Mutating a Minibinder Against a Brachybacterium Hydrolase

The target is a hydrolase from Brachybacterium, possibly a single domain of the full protein, and the binder is a 64-residue miniprotein.

Target sequence: MTSRHLIVLLDCGDTIVDEGTEVHDPSGIVLSGGLLPDADGMVRDLVAEGFRIALVADGRYASFENLLSQHRLLDLFETLTCSEAVRHDKPSARMFKAALGSLDLDPADAARCVMVGNNLSRDIAGANRLGITSIHLAWTSRYPKEPAGPEEVADHTIGMPAELVPLLLQLEGDSSSG

Starting binder: MFRVKFLMTISAESAERYEEILSDLGFTKVRTGSHIIFTKDNVRFTFLSDDDNDEYFLFFYRKE

Predicted structure:
């Protein structure tokens, strides 16, 4: 298994888990939810290819633990960074600072990171502001698919989870060939 | 591989107290870049300062 230079930061809702299928308890914690098409394969293939992966998601730890455990994906994530613990939501720089810190990365290592998410104003704008490569997964109809301004323009756009690994392998190869 | 079990945001005062407790418990302390890392056996605590807010992120890791 080859160790990769790029480190993948993944959103959860409407990136891995279909938010429309989520079941909540009375306190608002998500108990269960279905996956986007091939999302389990996407996550497993990332790790199989040697990429370090981390969750960077707005919400509560218990919700993401439930969802990832449900699909036997939890152990594949090196870290989970949740806005509950950070006390700020994406696109706040604190979310990404905490995520990089949890991965033993310094701010200069932002260039090694790739943020994959469906929300232009949170995931893409947050990543762009920090020099983190942005990949927009334009699957969901719940949020805008068109940028509202320059900060919302992703470096790459994909439509389905299965497209992610081939793109990352290409990006990894381009950065190493230089 | 160490995997993060939880993250907390804590005050600088709490960070000092936790560092003393970890030292008393025999953790090995290492400073690497902006990280202060305490390790013992299969357990690791990492403190990361937020320069702007007089707070720390505290990460708890477990080795698998």
């Amino acid at each position: 298994m080859t160790s990769r230079h790029l480190i993948v930061l993944l959103d959860c809702g409407d990136t891995i888990v279909d938010e429309g299928t989520e079941v909540h308890d009375p306190s608002g914690i998500v108990l269960s939810g279905g996956l986007l098409p091939d999302a389990d394969g996407m996550v497993r293939d990332l790790v199989a290819e040697g990429f370090r992966i981390a969750l960077v998601a707005d919400g509560r730890y218990a919700s993401f633990e439930n969802l990832l455990s449900q699909h036997r994906l939890l152990d594949l994530f090196e870290t989970l960074t949740c806005s509950e613990a950070v006390r700020h939501d994406k696109p706040s720089a604190r979310m990404f600072k905490a995520a990089l810190g949890s991965l033993d990365l310094d701010p200069a290592d932002a260039a090694r990171c790739v943020m994959v998410g469906n929300n232009l104003s949170r995931d893409i704008a947050g990543a762009n502001r920090l020099g983190i490569t942005s990949i927009h997964l334009a699957w969901t109809s719940r949020y805008p698919k068109e940028p509202a301004g320059p900060e919302e323009v992703a470096d790459h756009t994909i439509g389905m989870p299965a497209e992610l690994v081939p793109l990352l392998l290409q990006l990894e190869g381009d950065s190493s060939s230089g | 591989m160490f995997r993060v079990k939880f993250l907390m945001t804590i005050s600088a005062e709490s960070a000092e107290r936790y560092e003393e407790i970890l030292s008393d418990l025999g953790f090995t302390k290492v400073r690497t870049g902006s990280h202060i890392i305490f390790t013992k056996d299969n357990v690791r605590f990492t403190f990361l300062s937020d320069d702007d807010n007089d707070e720390y992120f505290l990460f708890f890791y477990r080795k698998e």

The site spans target residues from L74 to P107, so any residue numbered above 64 here is the target's. It includes a helix bearing R94, K97, A98, G101 and S102, followed by a loop with D104 and D106. The binder approaches mainly through its strands. All structures and binding effects described here are computed predictions, not measurements. Each mutant is built from, and compared with, the template, meaning the best design so far.

1. Problem: Binder L48 grazes target K97 and G101, D50 forms a salt bridge with R94, and F57 rests against V86, K97 and A98. What do L48→N, D50→Y and F57→E do together? Solution: Predicted affinity decreases, and the mutant cannot be placed reliably on the target. Losing a charge pair and hydrophobic surface at once is a plausible cause, though the mutations cannot be judged separately.

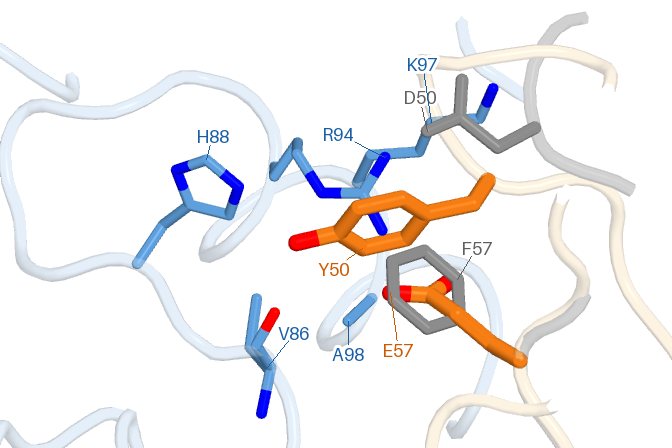
F57→E and D50→Y, overlaid on the template's pose near V86, R94, K97 and A98, with old side chains gray, new ones orange and target residues blue. Only one of the repeated predictions is pictured each time, with dashes for its possible hydrogen bonds; the text follows the consensus of the predictions, so the two can differ.

2. Problem: F2, in the binder's first strand, only brushes target E78. Does F2→Y matter? Solution: Predicted affinity is essentially unchanged, and the template stays. Tyrosine brushes E78 just as lightly, so its hydroxyl seems to find no use.

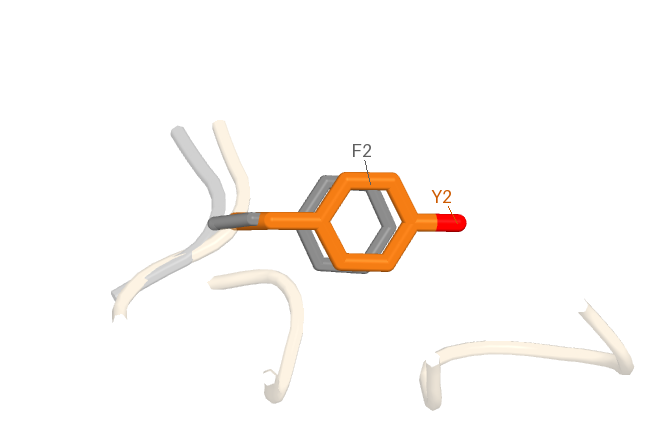
F2→Y, with no target residue near enough to draw.

3. Problem: Binder L48 lies at the fringe of K97 and G101. How does L48→I fare alone? Solution: It is predicted to diminish binding. I48 settles against G101 and binder N53 meets R94, but H35 loses its hydrogen bond to the G101 backbone and F57 leaves V86. Branching closer to the backbone may shift how the sheet sits on the helix.

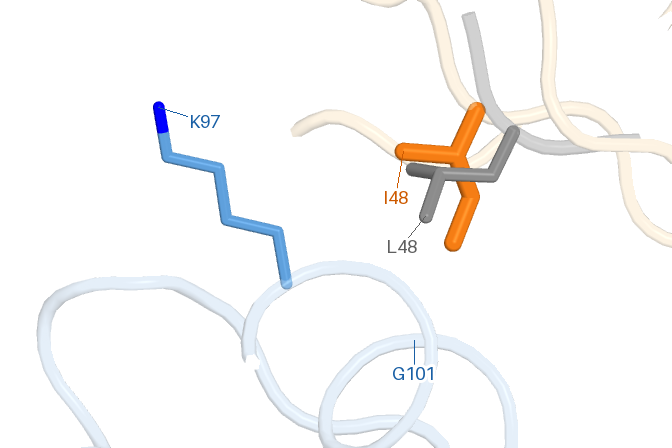
L48→I beside target K97 and G101.

4. Problem: Binder R44 makes a salt bridge with target D104. What follows from R44→M? Solution: Predicted affinity falls sharply, and no dependable pose emerges. Methionine is long and flexible but uncharged, so this single mutation suggests that the charge pair is an anchor.

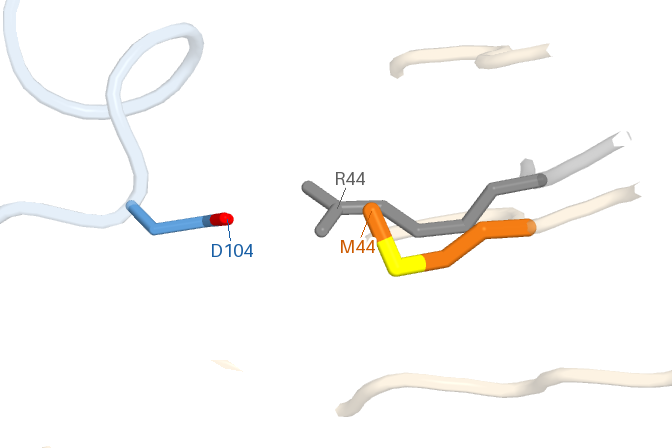
R44→M near target D104.

5. Problem: S34, in a binder loop, makes glancing contact with D106. What does S34→T change? Solution: The mutant scores level with the template, which is kept. T34 hydrogen-bonds to D106, while binder M1 loses contact with E78. An exposed hydrogen bond competes with water and may add little.

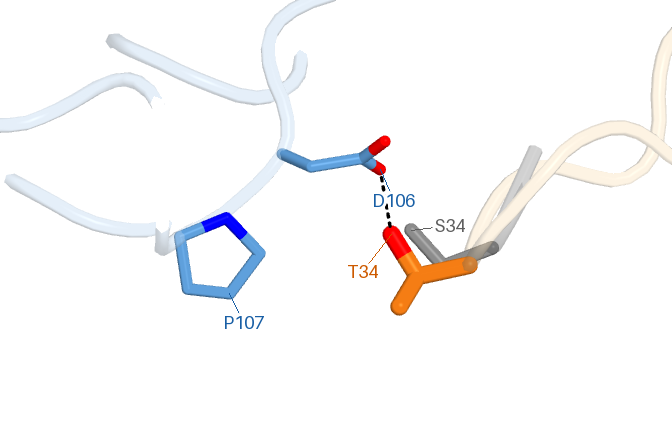
S34→T beside target D106 and P107.

6. Problem: Binder S34 skims D106, N53 skims R94, and F59 lies over A98, G101 and S102. What is the effect of S34→Q, N53→Y and F59→Y? Solution: Predicted affinity increases, and this mutant becomes the template. Q34 bonds to D106 through its backbone and leans on P107, while Y53 lies against H88 and R94. Y59 still covers G101 and S102 and now hydrogen-bonds to the A98 backbone, although F57 lets go of V86. Tyrosine's mix of flat ring and hydroxyl probably suits this partly polar surface, but no one mutation can take the credit.

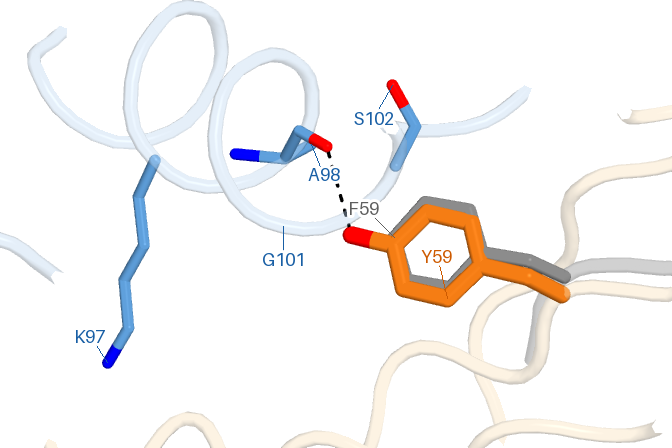
F59→Y among target K97, A98, G101 and S102.

7. Problem: In the new template, R3 hydrogen-bonds to the backbone of D75 and F77, E55 pairs with R87 and R94, and F57 covers R94, K97 and A98. How do R3→K, E55→S and F57→V compare? Solution: The mutant scores far below the template. K3 hardly reaches D75, S55 offers R94 hydrogen bonds but no charge, and V57 retains only A98. Binder T9 and Y53 gain hydrogen bonds, but H35 and Y61 lose theirs to G101 and S102. The smaller side chains may let the binder slip along the helix.

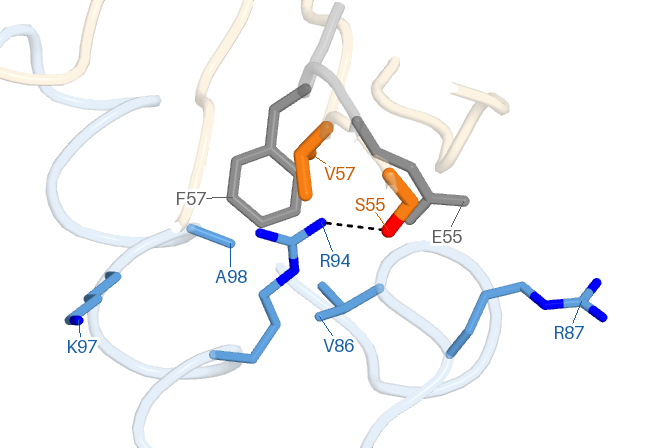
F57→V and E55→S near target V86, R87, R94, K97 and A98.

8. Problem: Binder R3 holds the backbone of D75 and F77, L48 grazes K97 and G101, and F57 spans R94, K97 and A98. What about R3→H, L48→R and F57→Y? Solution: Predicted affinity drops steeply, leaving the binder's placement uncertain. Histidine lacks arginine's reach, and R48 could repel target K97, but both explanations are conjecture without a trustworthy pose.

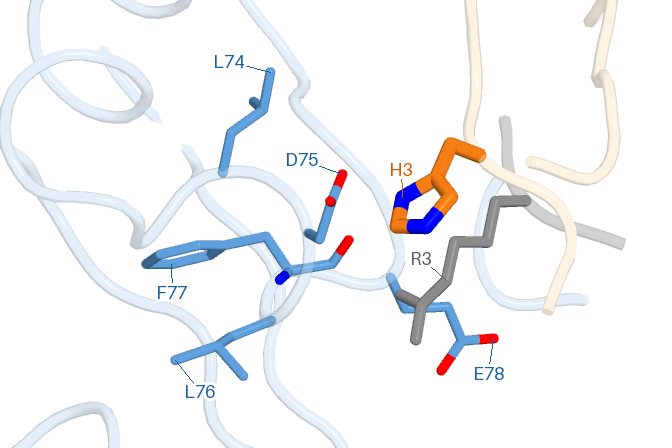
R3→H near target D75, F77 and E78.

9. Problem: Binder Y53 contacts H88 and R94, while Y59 and Y61 hydrogen-bond to the backbone of A98 and S102, respectively. What comes of Y53→Q, Y59→F and Y61→F? Solution: The mutant is far inferior by the score. Q53 makes no lasting contact, and both phenylalanines touch the target but cannot form those hydrogen bonds. F57 regains V86, while H35 releases G101 and D104, and D50 releases K97. The tyrosines probably help fix the binder's position, though their separate roles are unresolved.

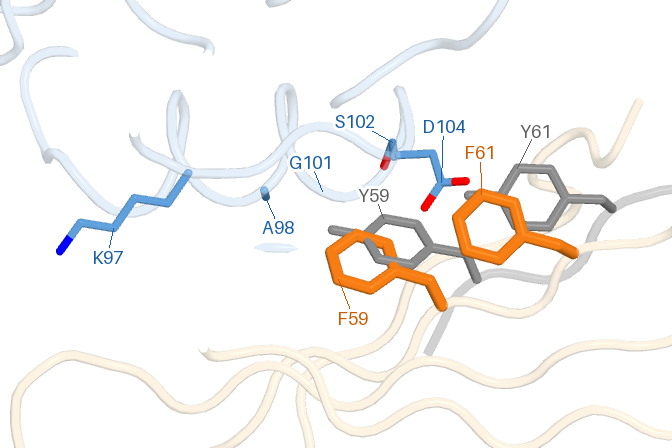
Y59→F and Y61→F near target A98, G101, S102 and D104.

10. Problem: Binder R44 pairs with D104, Y53 meets H88 and R94, and F57 covers R94, K97 and A98. What happens with R44→L, Y53→R and F57→I? Solution: They are predicted to diminish binding greatly, and no convincing complex is found. Given mutant 4, removing the charge at position 44 could be enough. R53 may also be unwelcome beside positively charged R94.

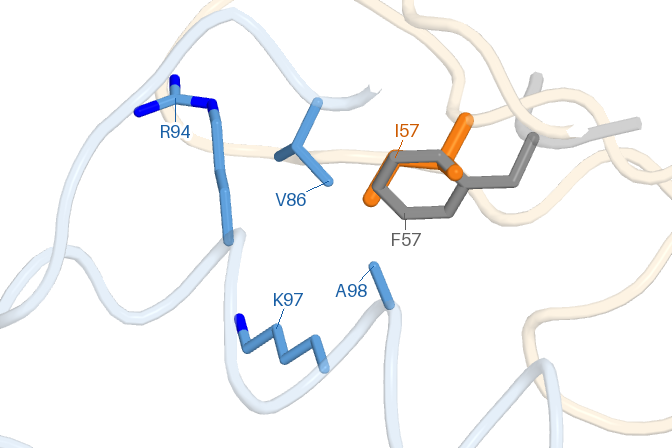
F57→I near target V86, R94, K97 and A98.

11. Problem: Binder H35 hydrogen-bonds to the G101 backbone and sits against D104. How does H35→Y score? Solution: Predicted affinity falls. Y35 touches G101 but bonds to the L105 backbone instead. Elsewhere, F57 picks up V86 and T9 loses R87. The shorter histidine apparently fits the end of the helix better.

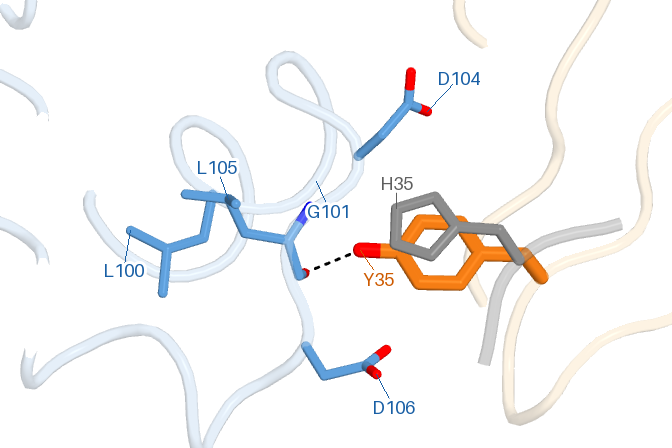
H35→Y near target G101, D104 and L105.

12. Problem: Binder D50 forms salt bridges with R94 and K97, F57 lies across R94, K97 and A98, and Y59 bonds to the A98 backbone. What do D50→N, F57→Y and Y59→F yield? Solution: Predicted affinity decreases markedly. N50 scarcely meets R94, and F59 stays on the helix without its hydrogen bond. Y57 bonds to the R94 backbone but leaves K97. Y53 trades H88 for a hydrogen bond to R94, and E55 loses its salt bridge there. Neutral hydrogen bonds seem a poor replacement for charge pairs around this arginine.

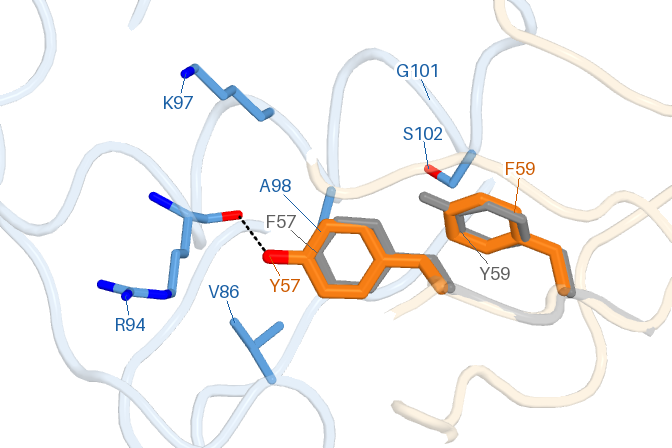
Y59→F and F57→Y along target R94, K97, A98, G101 and S102.

13. Problem: Binder L48 skims K97 and G101, F57 covers R94, K97 and A98, and Y59 bonds to A98. Where do L48→F, F57→L and Y59→F leave the design? Solution: It is inferior by the score. F48 presses more fully against K97 and G101, but L57 gives up K97 and F59 gives up A98. Extra bulk at position 48 apparently does not make up for those losses.

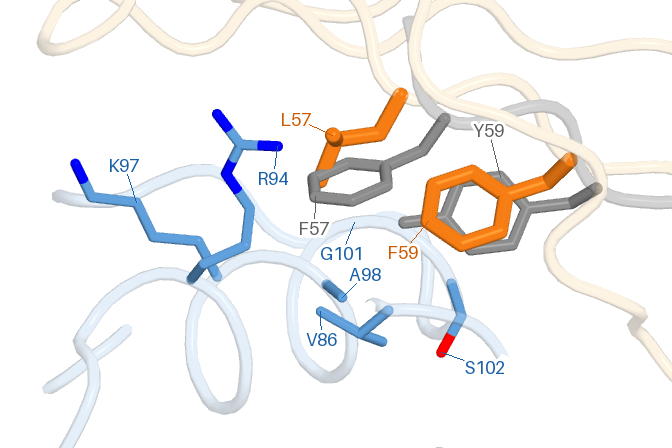
Y59→F and F57→L along target R94, K97, A98, G101 and S102.

14. Problem: Binder R44 pairs with D104, E55 pairs with R87 and R94, and F57 rests on R94, K97 and A98. What results from R44→L, E55→D and F57→I? Solution: Predicted affinity falls a long way. L44 loses hold of the target, D55 keeps R94 but not R87, and I57 touches only R94. T9 and Y53 gain hydrogen bonds to the target's backbone, while R3 and H35 lose theirs. The missing D104 salt bridge is again a likely contributor.

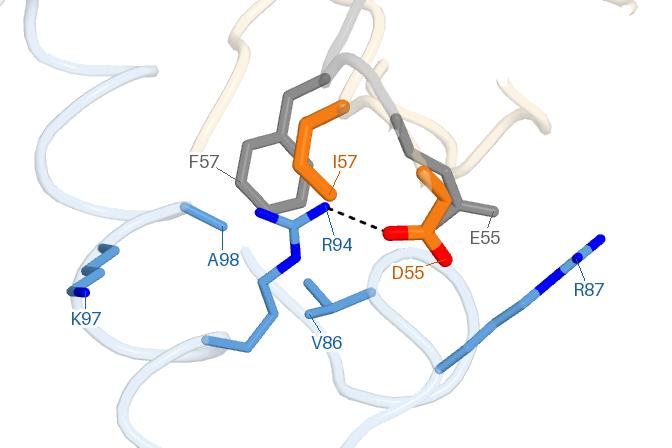
F57→I and E55→D near target V86, R87, R94, K97 and A98.

15. Problem: Binder D51 brushes K97, E55 pairs with R87 and R94, and Y61 bonds to the S102 backbone. How do D51→F, E55→R and Y61→H perform? Solution: The mutant scores well below the template. F51 nestles against A93, R94 and K97, but R55 makes no persistent contact and H61 merely grazes D104. L48 meets K97 and D52 pairs with R94, yet H35, D50 and Y53 lose G101, K97 and H88, respectively. Reversing a charge that faces the target's arginines probably contributes.

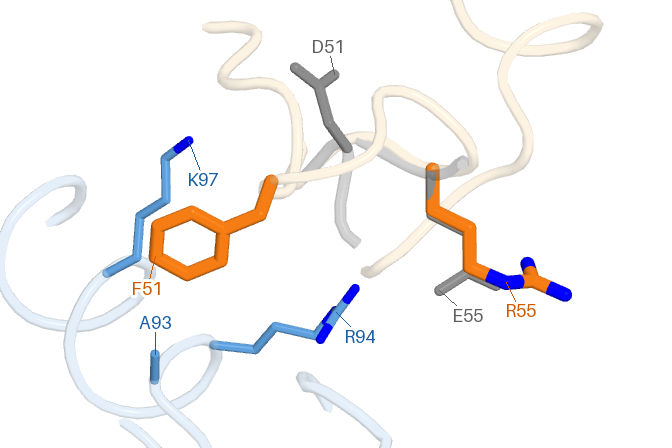
D51→F and E55→R near target A93, R94 and K97, with the template overlaid on the mutant's pose.

16. Problem: G33, in a binder loop, just reaches D106. What does G33→A do? Solution: Predicted affinity decreases. A33 has no consistent contact with the target, a small change that hardly explains the result. The loop may need a backbone shape that glycine adopts more easily.

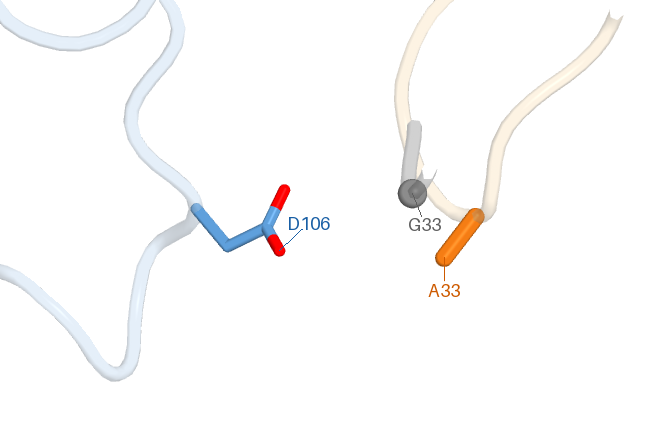
G33→A near target D106.

17. Problem: Binder T9 hydrogen-bonds to the A85 backbone and touches R87. What is the effect of T9→V? Solution: It is predicted to boost binding, and the mutant becomes the template. V9 fits against V86 and R94, Y59 adds a hydrogen bond to the S102 backbone, and D50 loses its salt bridge with K97. Valine has threonine's shape with a methyl in place of the hydroxyl, so hydrophobic contact appears to be worth more here than the hydrogen bond.

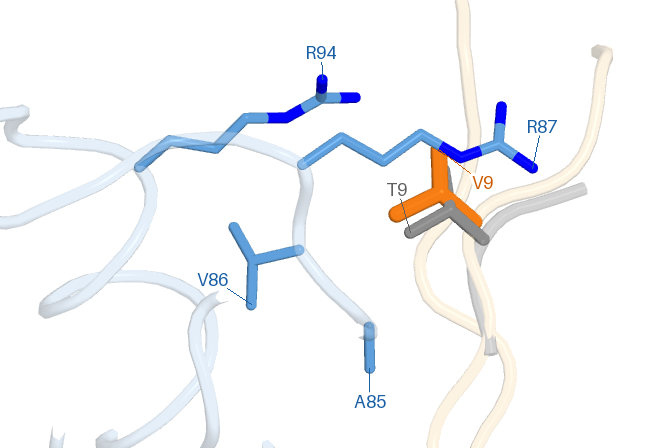
T9→V among target A85, V86, R87 and R94.

18. Problem: Binder T32, S49 and R62 have no stable contact with the target in this template. Do T32→R, S49→F and R62→I make a difference? Solution: Predicted affinity rises, making this mutant the template. None of the new residues engages the target consistently either, so contacts do not explain the gain. An effect on the binder's own sheet is possible.

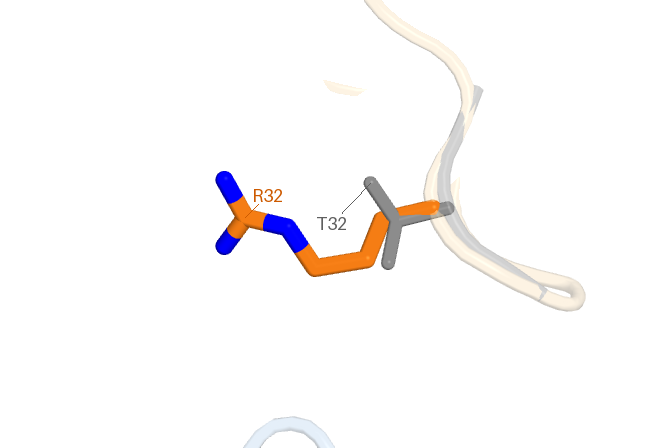
T32→R, with no target residue within drawing range.

The best design is mutant 18, which carries T9→V, T32→R, S34→Q, S49→F, N53→Y, F59→Y and R62→I. It scores far above the starting binder, and its interface is predicted with confidence.

Final binder: MFRVKFLMVISAESAERYEEILSDLGFTKVRRGQHIIFTKDNVRFTFLFDDDYDEYFLYFYIKE

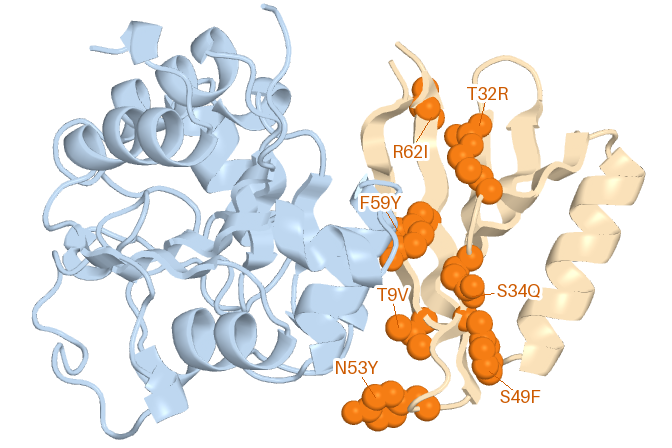
The final complex, with the target pale blue, the binder pale orange and side chains changed from the start as orange spheres.

The predictions favor a binder that complements this site's charges and covers the helix between them. The clearest requirement is arginine at binder position 44, opposite target D104. In the final model, acidic D50 and E55 pair with target R94, D52 pairs with K97, and R3 pairs with D75. Single mutations also support a small hydrophobic residue at 9, against V86 and R94, and histidine at 35 for the G101 backbone.

Aromatic side chains supply the cover: Y53 against H88 and R94, F57 over R94, K97 and A98, and Y59 and Y61 bonding to the backbone at A98 and S102. The evidence for these, and for the acids, comes from combined mutations or modelled contacts and is less specific. The predictions argue against neutralizing R44, stripping or reversing the negative charge near R94, replacing the aromatics, and trading L48 for isoleucine or G33 for alanine. Positions 2 and 34 appear more tolerant, and a new contact alone is no assurance of stronger predicted binding.